An aspartate with nonpolar helical neighbors is the landmark of this site, offering a binder both a negative charge and a hydrogen-bond acceptor beside an oily surface. The target is a sigma-70 family RNA polymerase sigma factor from Oscillospiraceae, possibly just one domain of it, and the binder is a nanobody.

Target sequence: MNITRERVDSLLKGYRKERPTLTVLLEQELSKEMPSRSTAETLDKELSLYSALVESVMKLNSHDRPVVLFHYFSEEHISISDTAAHFDIDPSTVCRILARAKKSLALIMNRNEGT

Starting nanobody: QVQLVESGGGLVQAGGSLRLSCAVSGRIPFNEAVGWFRQAPGKEREFVATIAWFFDITLYADSVKGRFTISRDTAKNMVFLQMNSLKIEDTALYYCAVGRLRFRRSVTRPENAAYWGQGTQVTVSS

Co-folded model of the target and the binder:
Amino acid sequence: MNITRERVDSLLKGYRKERPTLTVLLEQELSKEMPSRSTAETLDKELSLYSALVESVMKLNSHDRPVVLFHYFSEEHISISDTAAHFDIDPSTVCRILARAKKSLALIMNRNEGT
Amino acid sequence: QVQLVESGGGLVQAGGSLRLSCAVSGRIPFNEAVGWFRQAPGKEREFVATIAWFFDITLYADSVKGRFTISRDTAKNMVFLQMNSLKIEDTALYYCAVGRLRFRRSVTRPENAAYWGQGTQVTVSS
Repeated sequence: MNITRERVDSLLKGYRKERPTLTVLLEQELSKEMPSRSTAETLDKELSLYSALVESVMKLNSHDRPVVLFHYFSEEHISISDTAAHFDIDPSTVCRILARAKKSLALIMNRNEGT
Repeated sequence: QVQLVESGGGLVQAGGSLRLSCAVSGRIPFNEAVGWFRQAPGKEREFVATIAWFFDITLYADSVKGRFTISRDTAKNMVFLQMNSLKIEDTALYYCAVGRLRFRRSVTRPENAAYWGQGTQVTVSS
């Protein structure tokens, strides 16, 4: 698989949007309500994709990683301006960091995925 | 490869408390859980509690809910099981285990665990 910067952007936005649903489904699965086999396979594929994404984020440099984690992996949706305020930097600097990080993540994920 | 080392087992009187520790070597991936199973003599290994590492979601067997608490220390890469109000039927060899979070294969089943520790004995006396 050839991971592009655009694919990484889609994965990051997708994770942020889907995390609350995945958390609820994990709790429900553990409470004895089993999903259908087809639904379970789809959810397991999503967990594998988000696991690969998170593992790659942990390999980012020490300057970019905290910004990516705060912006995309907080429990709540965090805007660019709120991220900028948290790190006491300009919003344009946050955008630059995130763009650079997505390129780095694509390279990292391609090395891990093999294609 | 992950290695698991349990500690904290021992002899305790009924109604007492004990805290088990599991040291995990290596980094725990996003989609894995670290948990505890136990096996009494002559019985099948059974689920006790687990914690989904990234999500910090805990799950307990019905027999231990309200008495046992699982927790993690991400800085030390450790999982703990605080066991309160211990009963004679809690006597068992307690194992730390790592398994992948999967909807198709529940992490609460022993056959789905990927790695096991050696176990630590907990004995509850009357």

Residues are numbered sequentially along each chain, without an antibody numbering scheme. All structures here are computed, and every statement about binding is a prediction drawn from a modeled interface, not a measurement.

That aspartate is the target's Asp44. At the start, the binder's CDR3 meets it with backbone hydrogen bonds from Phe103 and Arg104, and with a salt bridge from Arg104. In CDR2, Phe55, Ile57 and Leu59 lie along the target helix bearing Leu26 and Leu30, while Phe54 touches the target's Phe73. In CDR1, Phe30 rests against the target's Tyr15, Tyr50, Ser51 and Val54, and Arg27 pairs with its Glu55. Each round mutates the working design, the best so far, and is compared with it. Mutated positions are always the binder's.

Round 1 combines L101G, R102F and R105G in CDR3, and the variant ranks worse. Beforehand, Leu101 only grazes the target's Leu47, Arg102 leans on Asp44, and Arg105 has no lasting contact. Afterward, the complex cannot be modeled with confidence. The new glycines may loosen the loop, though their effect cannot be separated from that of the phenylalanine. The starting sequence remains the working design.

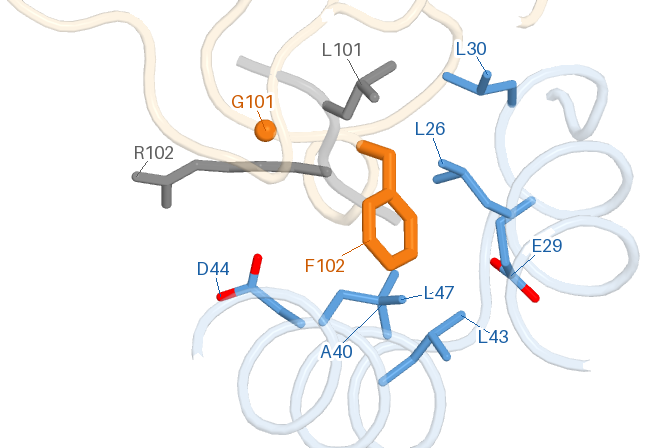
R102F and L101G near the target's Leu26, Asp44 and Leu47, with old side chains in gray, new ones in orange and target residues in blue. In every panel, a dashed line is a polar contact in that particular model; some don't hold up in repeat predictions, and the text doesn't count them.

Round 2 tries I28F in CDR1, which ranks about the same. Neither side chain holds a steady contact with the target, so the ring presumably has nothing to offer here. Elsewhere, Phe55 picks up the target's Ser51 and Arg104 its Arg37, to no clear benefit. Ile28 stays.

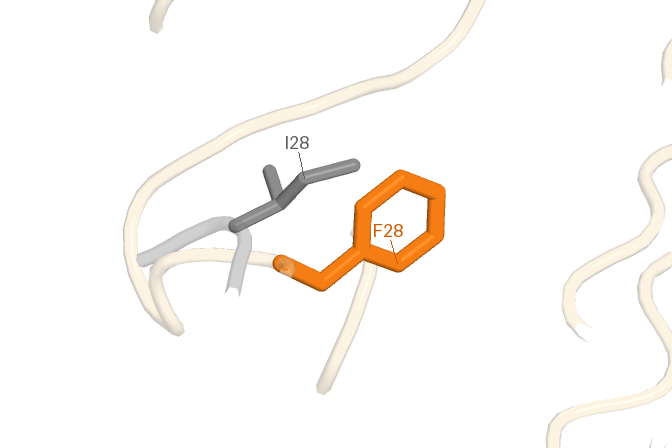
I28F, with no target residue near enough to be drawn.

Round 3 brings F55L, F103V and T108F, giving a far better predicted binder. In CDR2, Leu55 lies against the target's Arg19, where the phenylalanine lay against Leu26. In CDR3, Val103 gives up the ring's contacts with the target's Leu25, Leu26 and Leu47, but reaches Leu30 and Pro35. It still touches Glu29, Ala40 and Leu43 and keeps the backbone hydrogen bond to Asp44. Phe108 settles on the target's Ser31, whereas threonine only brushed Leu30.

Unmutated residues gain too: the binder's Phe30 reaches the target's Leu47, and the backbone of Phe54 bonds to Arg19. Smaller side chains at 55 and 103 may let the loops seat more comfortably, but no single mutation can be credited. All three enter the working design.

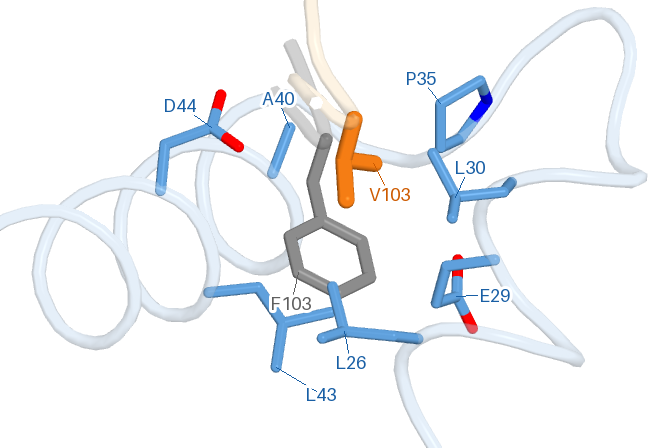
F103V among the target's Glu29, Leu30, Pro35, Ala40, Leu43 and Asp44.

With R27N in round 4, the design ranks worse. Arginine forms a salt bridge with the target's Glu55 and lies against Met58, while the short, neutral asparagine holds neither. The pose shifts, and the binder's Phe30 leaves the target's Tyr15, Leu47 and Tyr50 for Glu55, as Leu55 moves onto Tyr15. Arginine's reach and charge seem to help hold CDR1 in place, and it is retained.

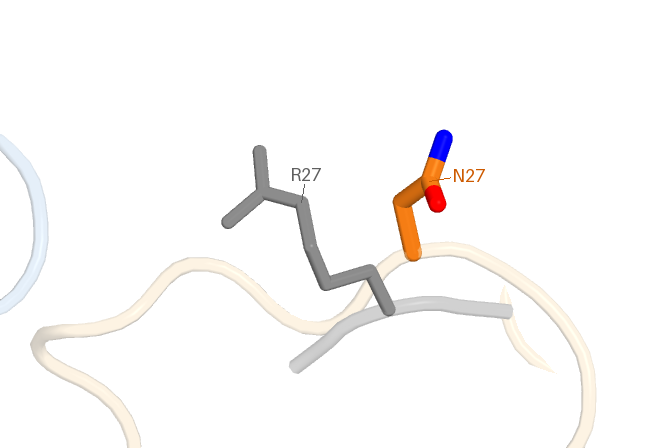
R27N, with the old binder laid onto the new pose and no target residue close enough to show.

Round 5 introduces L55D, R102Y and V103W, and the result ranks far worse. No reliable pose emerges. The outgoing Leu55 contacts the target's Arg19, while Arg102 and Val103 engage Asp44. Tryptophan may be too large for the space valine occupies, and aspartate brings charge close to a leucine-rich helix, but either explanation is a guess. None of these mutations is kept.

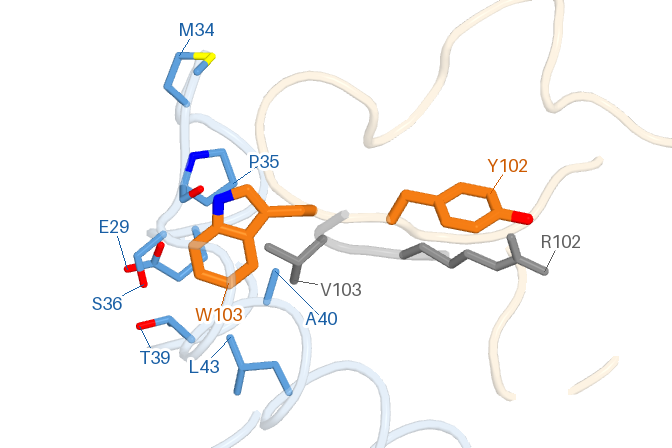
V103W and R102Y laid onto the earlier design's pose, near the target's Glu29, Pro35, Ala40 and Leu43.

Round 6 takes R102Y alone, and the ranking is essentially unchanged. Tyrosine leans on the target's Asp44 as arginine does, and Val103 adds a packing contact there. A positive charge at 102 therefore looks dispensable, and the loss in round 5 more likely involves the other mutations. The working design keeps Arg102.

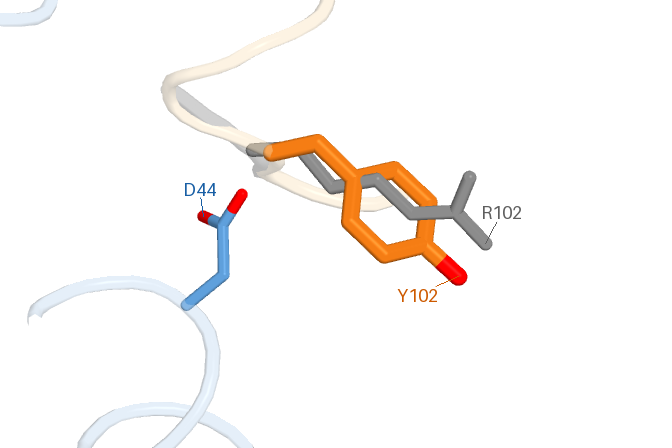
R102Y beside the target's Asp44.

R27Y, L55I and I57D, in round 7, make a far poorer predicted binder. The model finds no dependable placement for it. Tyrosine cannot reproduce Arg27's salt bridge, and isoleucine changes the shape of the side chain facing the target's Arg19. Ile57 lies on the target's Thr23, Leu26 and Glu27, where an aspartate would face both a nonpolar patch and a like charge. Any of these could contribute, and all are dropped.

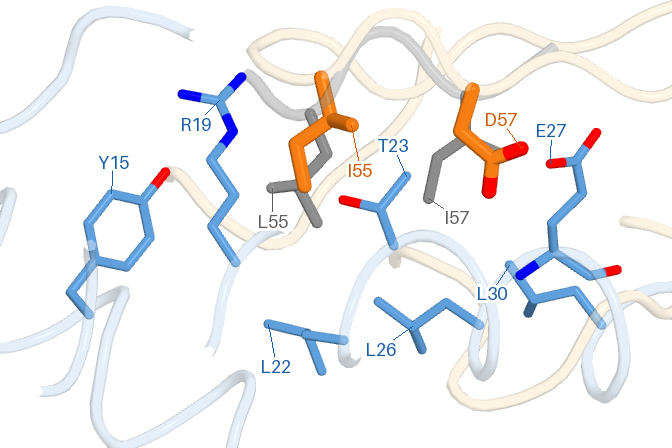
L55I and I57D laid onto the earlier design's pose, alongside the target's Arg19, Thr23, Leu26 and Glu27.

Round 8 applies L55F, V103F and F108I, and the variant ranks far worse. This restores the starting phenylalanines and removes the ring from the target's Ser31, leaving no trustworthy pose to inspect. The loss agrees with round 3, but again does not show which position matters most. Leu55, Val103 and Phe108 stay.

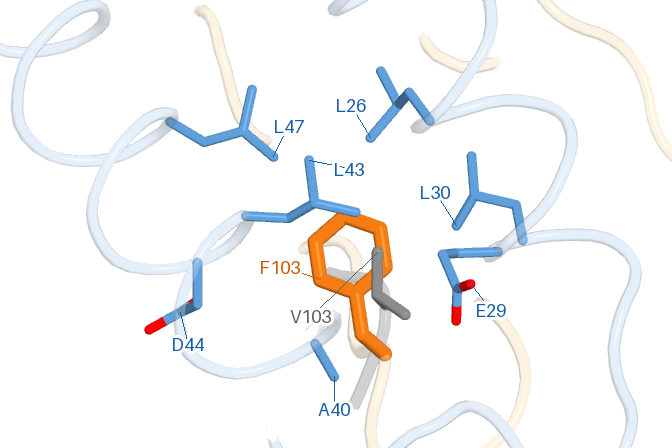
V103F with the target's Leu26, Leu30, Leu43, Asp44 and Leu47.

Round 9 tests D56I, I57A and V103Y, which together rank far worse. Ile56 removes a negative charge from beside the target's Glu75 and touches both it and Arg19, which looks favorable in itself. However, Ala57 no longer reaches the target's Thr23. Tyr103 touches Leu26 but loses Glu29, Leu30, Pro35 and the backbone hydrogen bond to Asp44. The binder's Asn31 also lets go of the target's Ser51, and the CDR2 backbone trades its bond to Arg19 for bonds to Tyr15 and Thr23. The losses appear to outweigh any relief of charge repulsion, and the set is discarded.

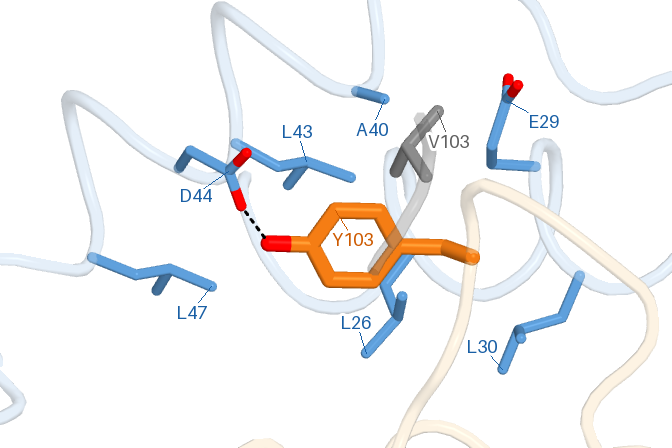
V103Y near the target's Leu26, Ala40, Leu43 and Asp44.

In round 10, F54M, L101K and R104H yield a much poorer predicted binder. Its placement is too uncertain to read. In the working design, Phe54 rests on the target's Val54 and Phe73, Leu101 sits against Leu30 and Leu47, and Arg104 touches Ala40 and bonds to Asp44 through its backbone. Putting lysine among leucines is one plausible cost, and losing the ring at 54 is another. The working design stands.

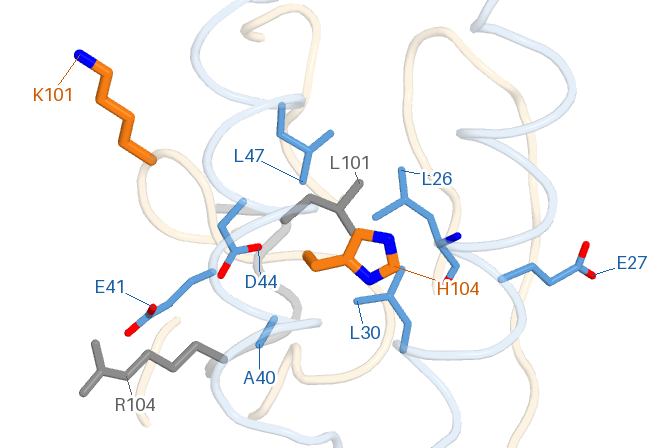
R104H and L101K laid onto the earlier design's pose, near the target's Leu30, Ala40, Asp44 and Leu47.

Round 11 groups R27I, F54Y and R102N, and this variant ranks far worse. Again the pose is unresolved. Isoleucine cannot pair with the target's Glu55, tyrosine adds a hydroxyl near the nonpolar Val54 and Phe73, and asparagine shortens the side chain beside Asp44. Round 4 makes the loss of Arg27 a likely contributor, without clearing the others. Nothing carries forward.

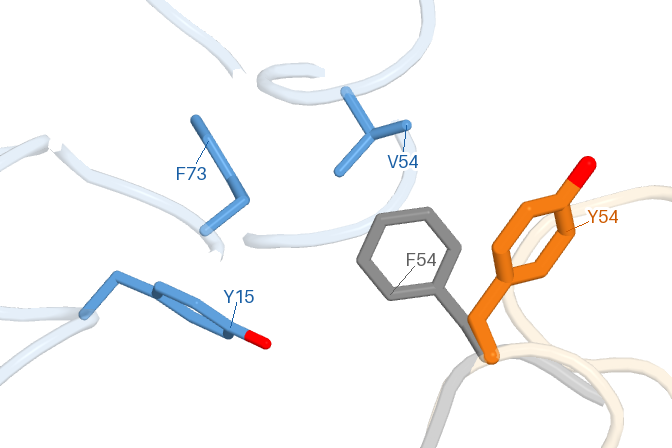
F54Y laid onto the earlier design's pose, with the target's Tyr15, Val54 and Phe73.

F30V, the mutation in round 12, ranks worse. The phenylalanine spans the target's Tyr15, Leu47, Tyr50, Ser51 and Val54, whereas valine touches only Val54 and Glu55. The pose shifts: the binder's Arg27 leaves Met58, Asn31 loses Ser51, and Leu55 moves toward Tyr15 and Tyr50. This broad, partly aromatic patch appears to need a large side chain, so Phe30 remains.

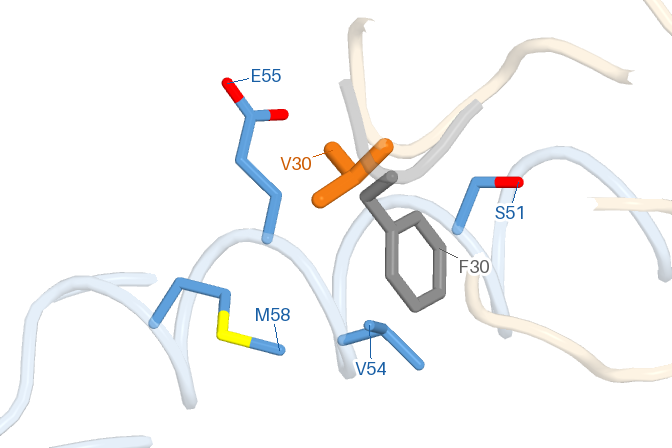
F30V near the target's Ser51, Val54, Glu55 and Met58, with the old binder laid onto the new pose.

Round 13 makes L55F, V103I and F108L, and the predicted binder is far poorer. Phe55 leaves the target's Arg19 for Leu22, Thr23, Leu26 and Leu47. Ile103 adds Leu26 and Leu47 but loses Pro35 and its backbone bond to Asp44, and Leu108 finds no steady partner. Arg104 also loses its backbone bond to Asp44, and Phe54 comes off the target's Phe73. Extra nonpolar contact evidently does not compensate, perhaps because the added bulk displaces the CDR3 backbone. These mutations are set aside.

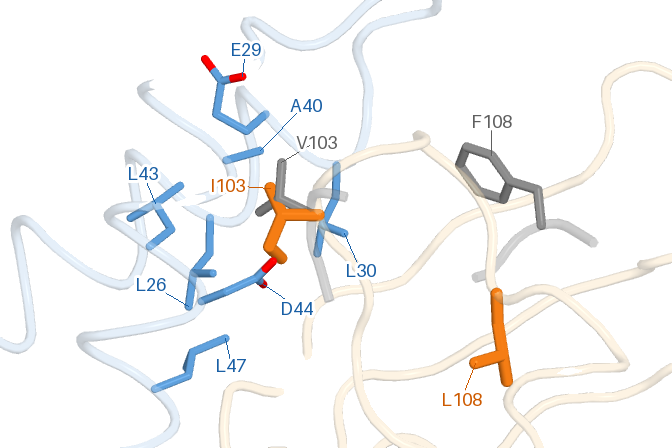
V103I and F108L, with the target's Leu26, Leu30, Leu43, Asp44 and Leu47.

Round 14 makes the CDR2 mutation L59V, and the design ranks better. Both side chains rest on the target's Leu30, and the backbone hydrogen bond from Phe54 to the target's Arg19 disappears, so the contacts do not explain the gain. The shorter valine may simply fit more easily. Val59 joins the working design.

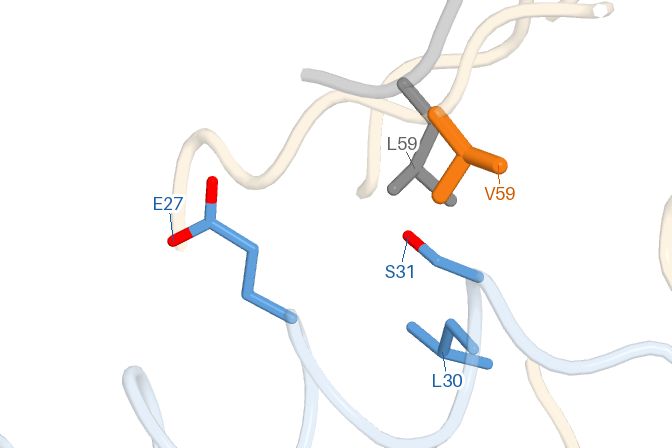
L59V next to the target's Glu27, Leu30 and Ser31.

Round 15 combines I57T, L101A and R104N into a far poorer predicted binder. No convincing complex is obtained. Threonine brings polarity to the contact with the target's Leu26, alanine offers less surface to Leu30 and Leu47, and asparagine shortens the side chain lying along Ala40 and Glu41. Removing Arg104's charge from near the target's Arg37 does not rescue the combination, which is not adopted.

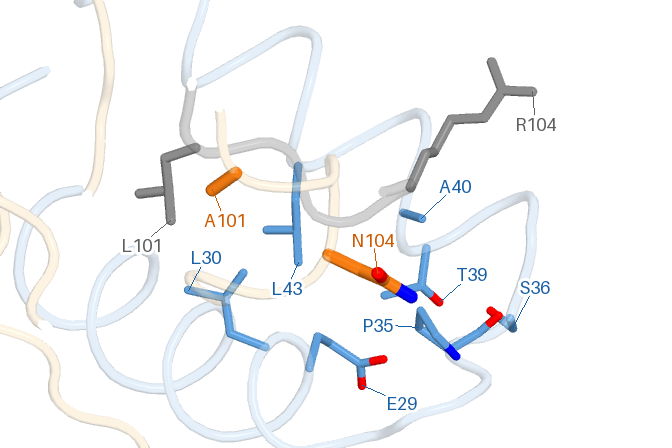
R104N and L101A laid onto the earlier design's pose, near the target's Leu30, Pro35, Ala40 and Leu43.

With R27H, N31H and L55Q, round 16 ranks far worse. His27 still touches the target's Met58, but a hydrogen bond replaces the salt bridge to Glu55. His31 touches Ser51 without asparagine's hydrogen bond, and Gln55 leaves Arg19 and only skims Leu26. The binder's Pro29 gains Glu55, while Val103 loses Leu30. Several modest losses may add up here, and the working design is unchanged.

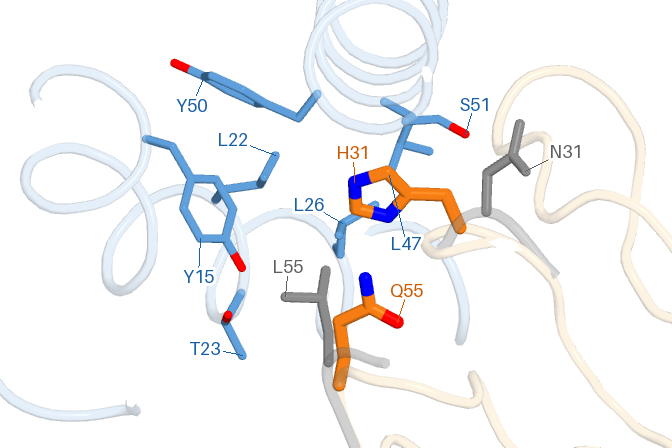
N31H and L55Q, with the target's Tyr15, Leu26, Tyr50 and Ser51.

Round 17 tries F54N, which ranks far worse. Position 54 regains a backbone hydrogen bond to the target's Arg19 but gives up the packing against Val54 and Phe73. Elsewhere, Arg27 slips off the target's Met58 and Phe108 gains Leu30. As a lone mutation, this is good evidence that the nonpolar contact matters more than that hydrogen bond. Phe54 is kept.

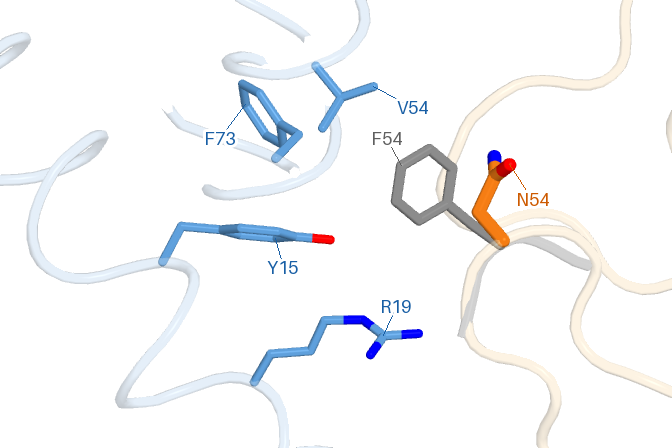
F54N among the target's Tyr15, Arg19, Val54 and Phe73.

The best design overall comes from round 14 and carries F55L, L59V, F103V and T108F. It is a far better predicted binder than the start, though its modeled interface is only moderately confident.

Final nanobody: QVQLVESGGGLVQAGGSLRLSCAVSGRIPFNEAVGWFRQAPGKEREFVATIAWFLDITVYADSVKGRFTISRDTAKNMVFLQMNSLKIEDTALYYCAVGRLRVRRSVFRPENAAYWGQGTQVTVSS

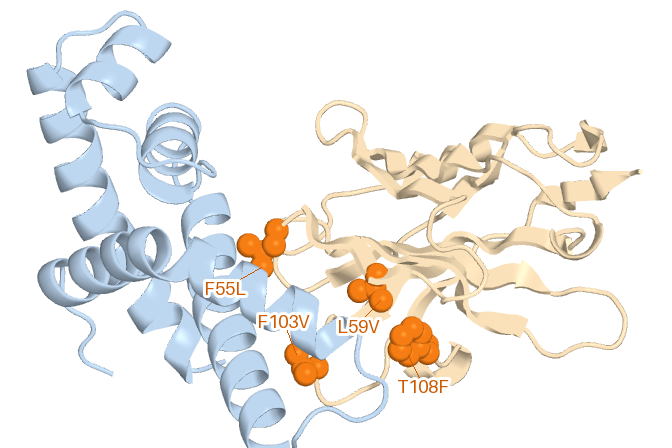
The whole final complex, with the target in pale blue, the binder in pale orange and side chains that differ from the start as orange spheres.

The predictions favor a binder that covers this target's nonpolar patches while preserving its polar anchors. Single mutations give the clearest guidance. Position 54 wants a nonpolar ring against the target's Val54 and Phe73, and position 30 a broad one across Tyr15, Leu47 and Tyr50. Position 27 wants a long, positive side chain for the target's Glu55, and at 59, valine suits Leu30 better than leucine does. Positions 28 and 102 each accept an aromatic replacement without benefit.

Evidence from combined mutations is less certain. It favors a compact valine at 103, with the backbone of 103 and 104 bonded to the target's Asp44, together with Leu55 against Arg19 and Phe108 against Ser31 and Glu33. It also supports keeping the binder's Ile57 and Leu101 on the target's leucines, and Asn31 hydrogen-bonded to Ser51. The predictions argue against more bulk at 103, polar or charged side chains at 54, 55, 57 and 101, and added packing that comes at the expense of the backbone bonds to Asp44.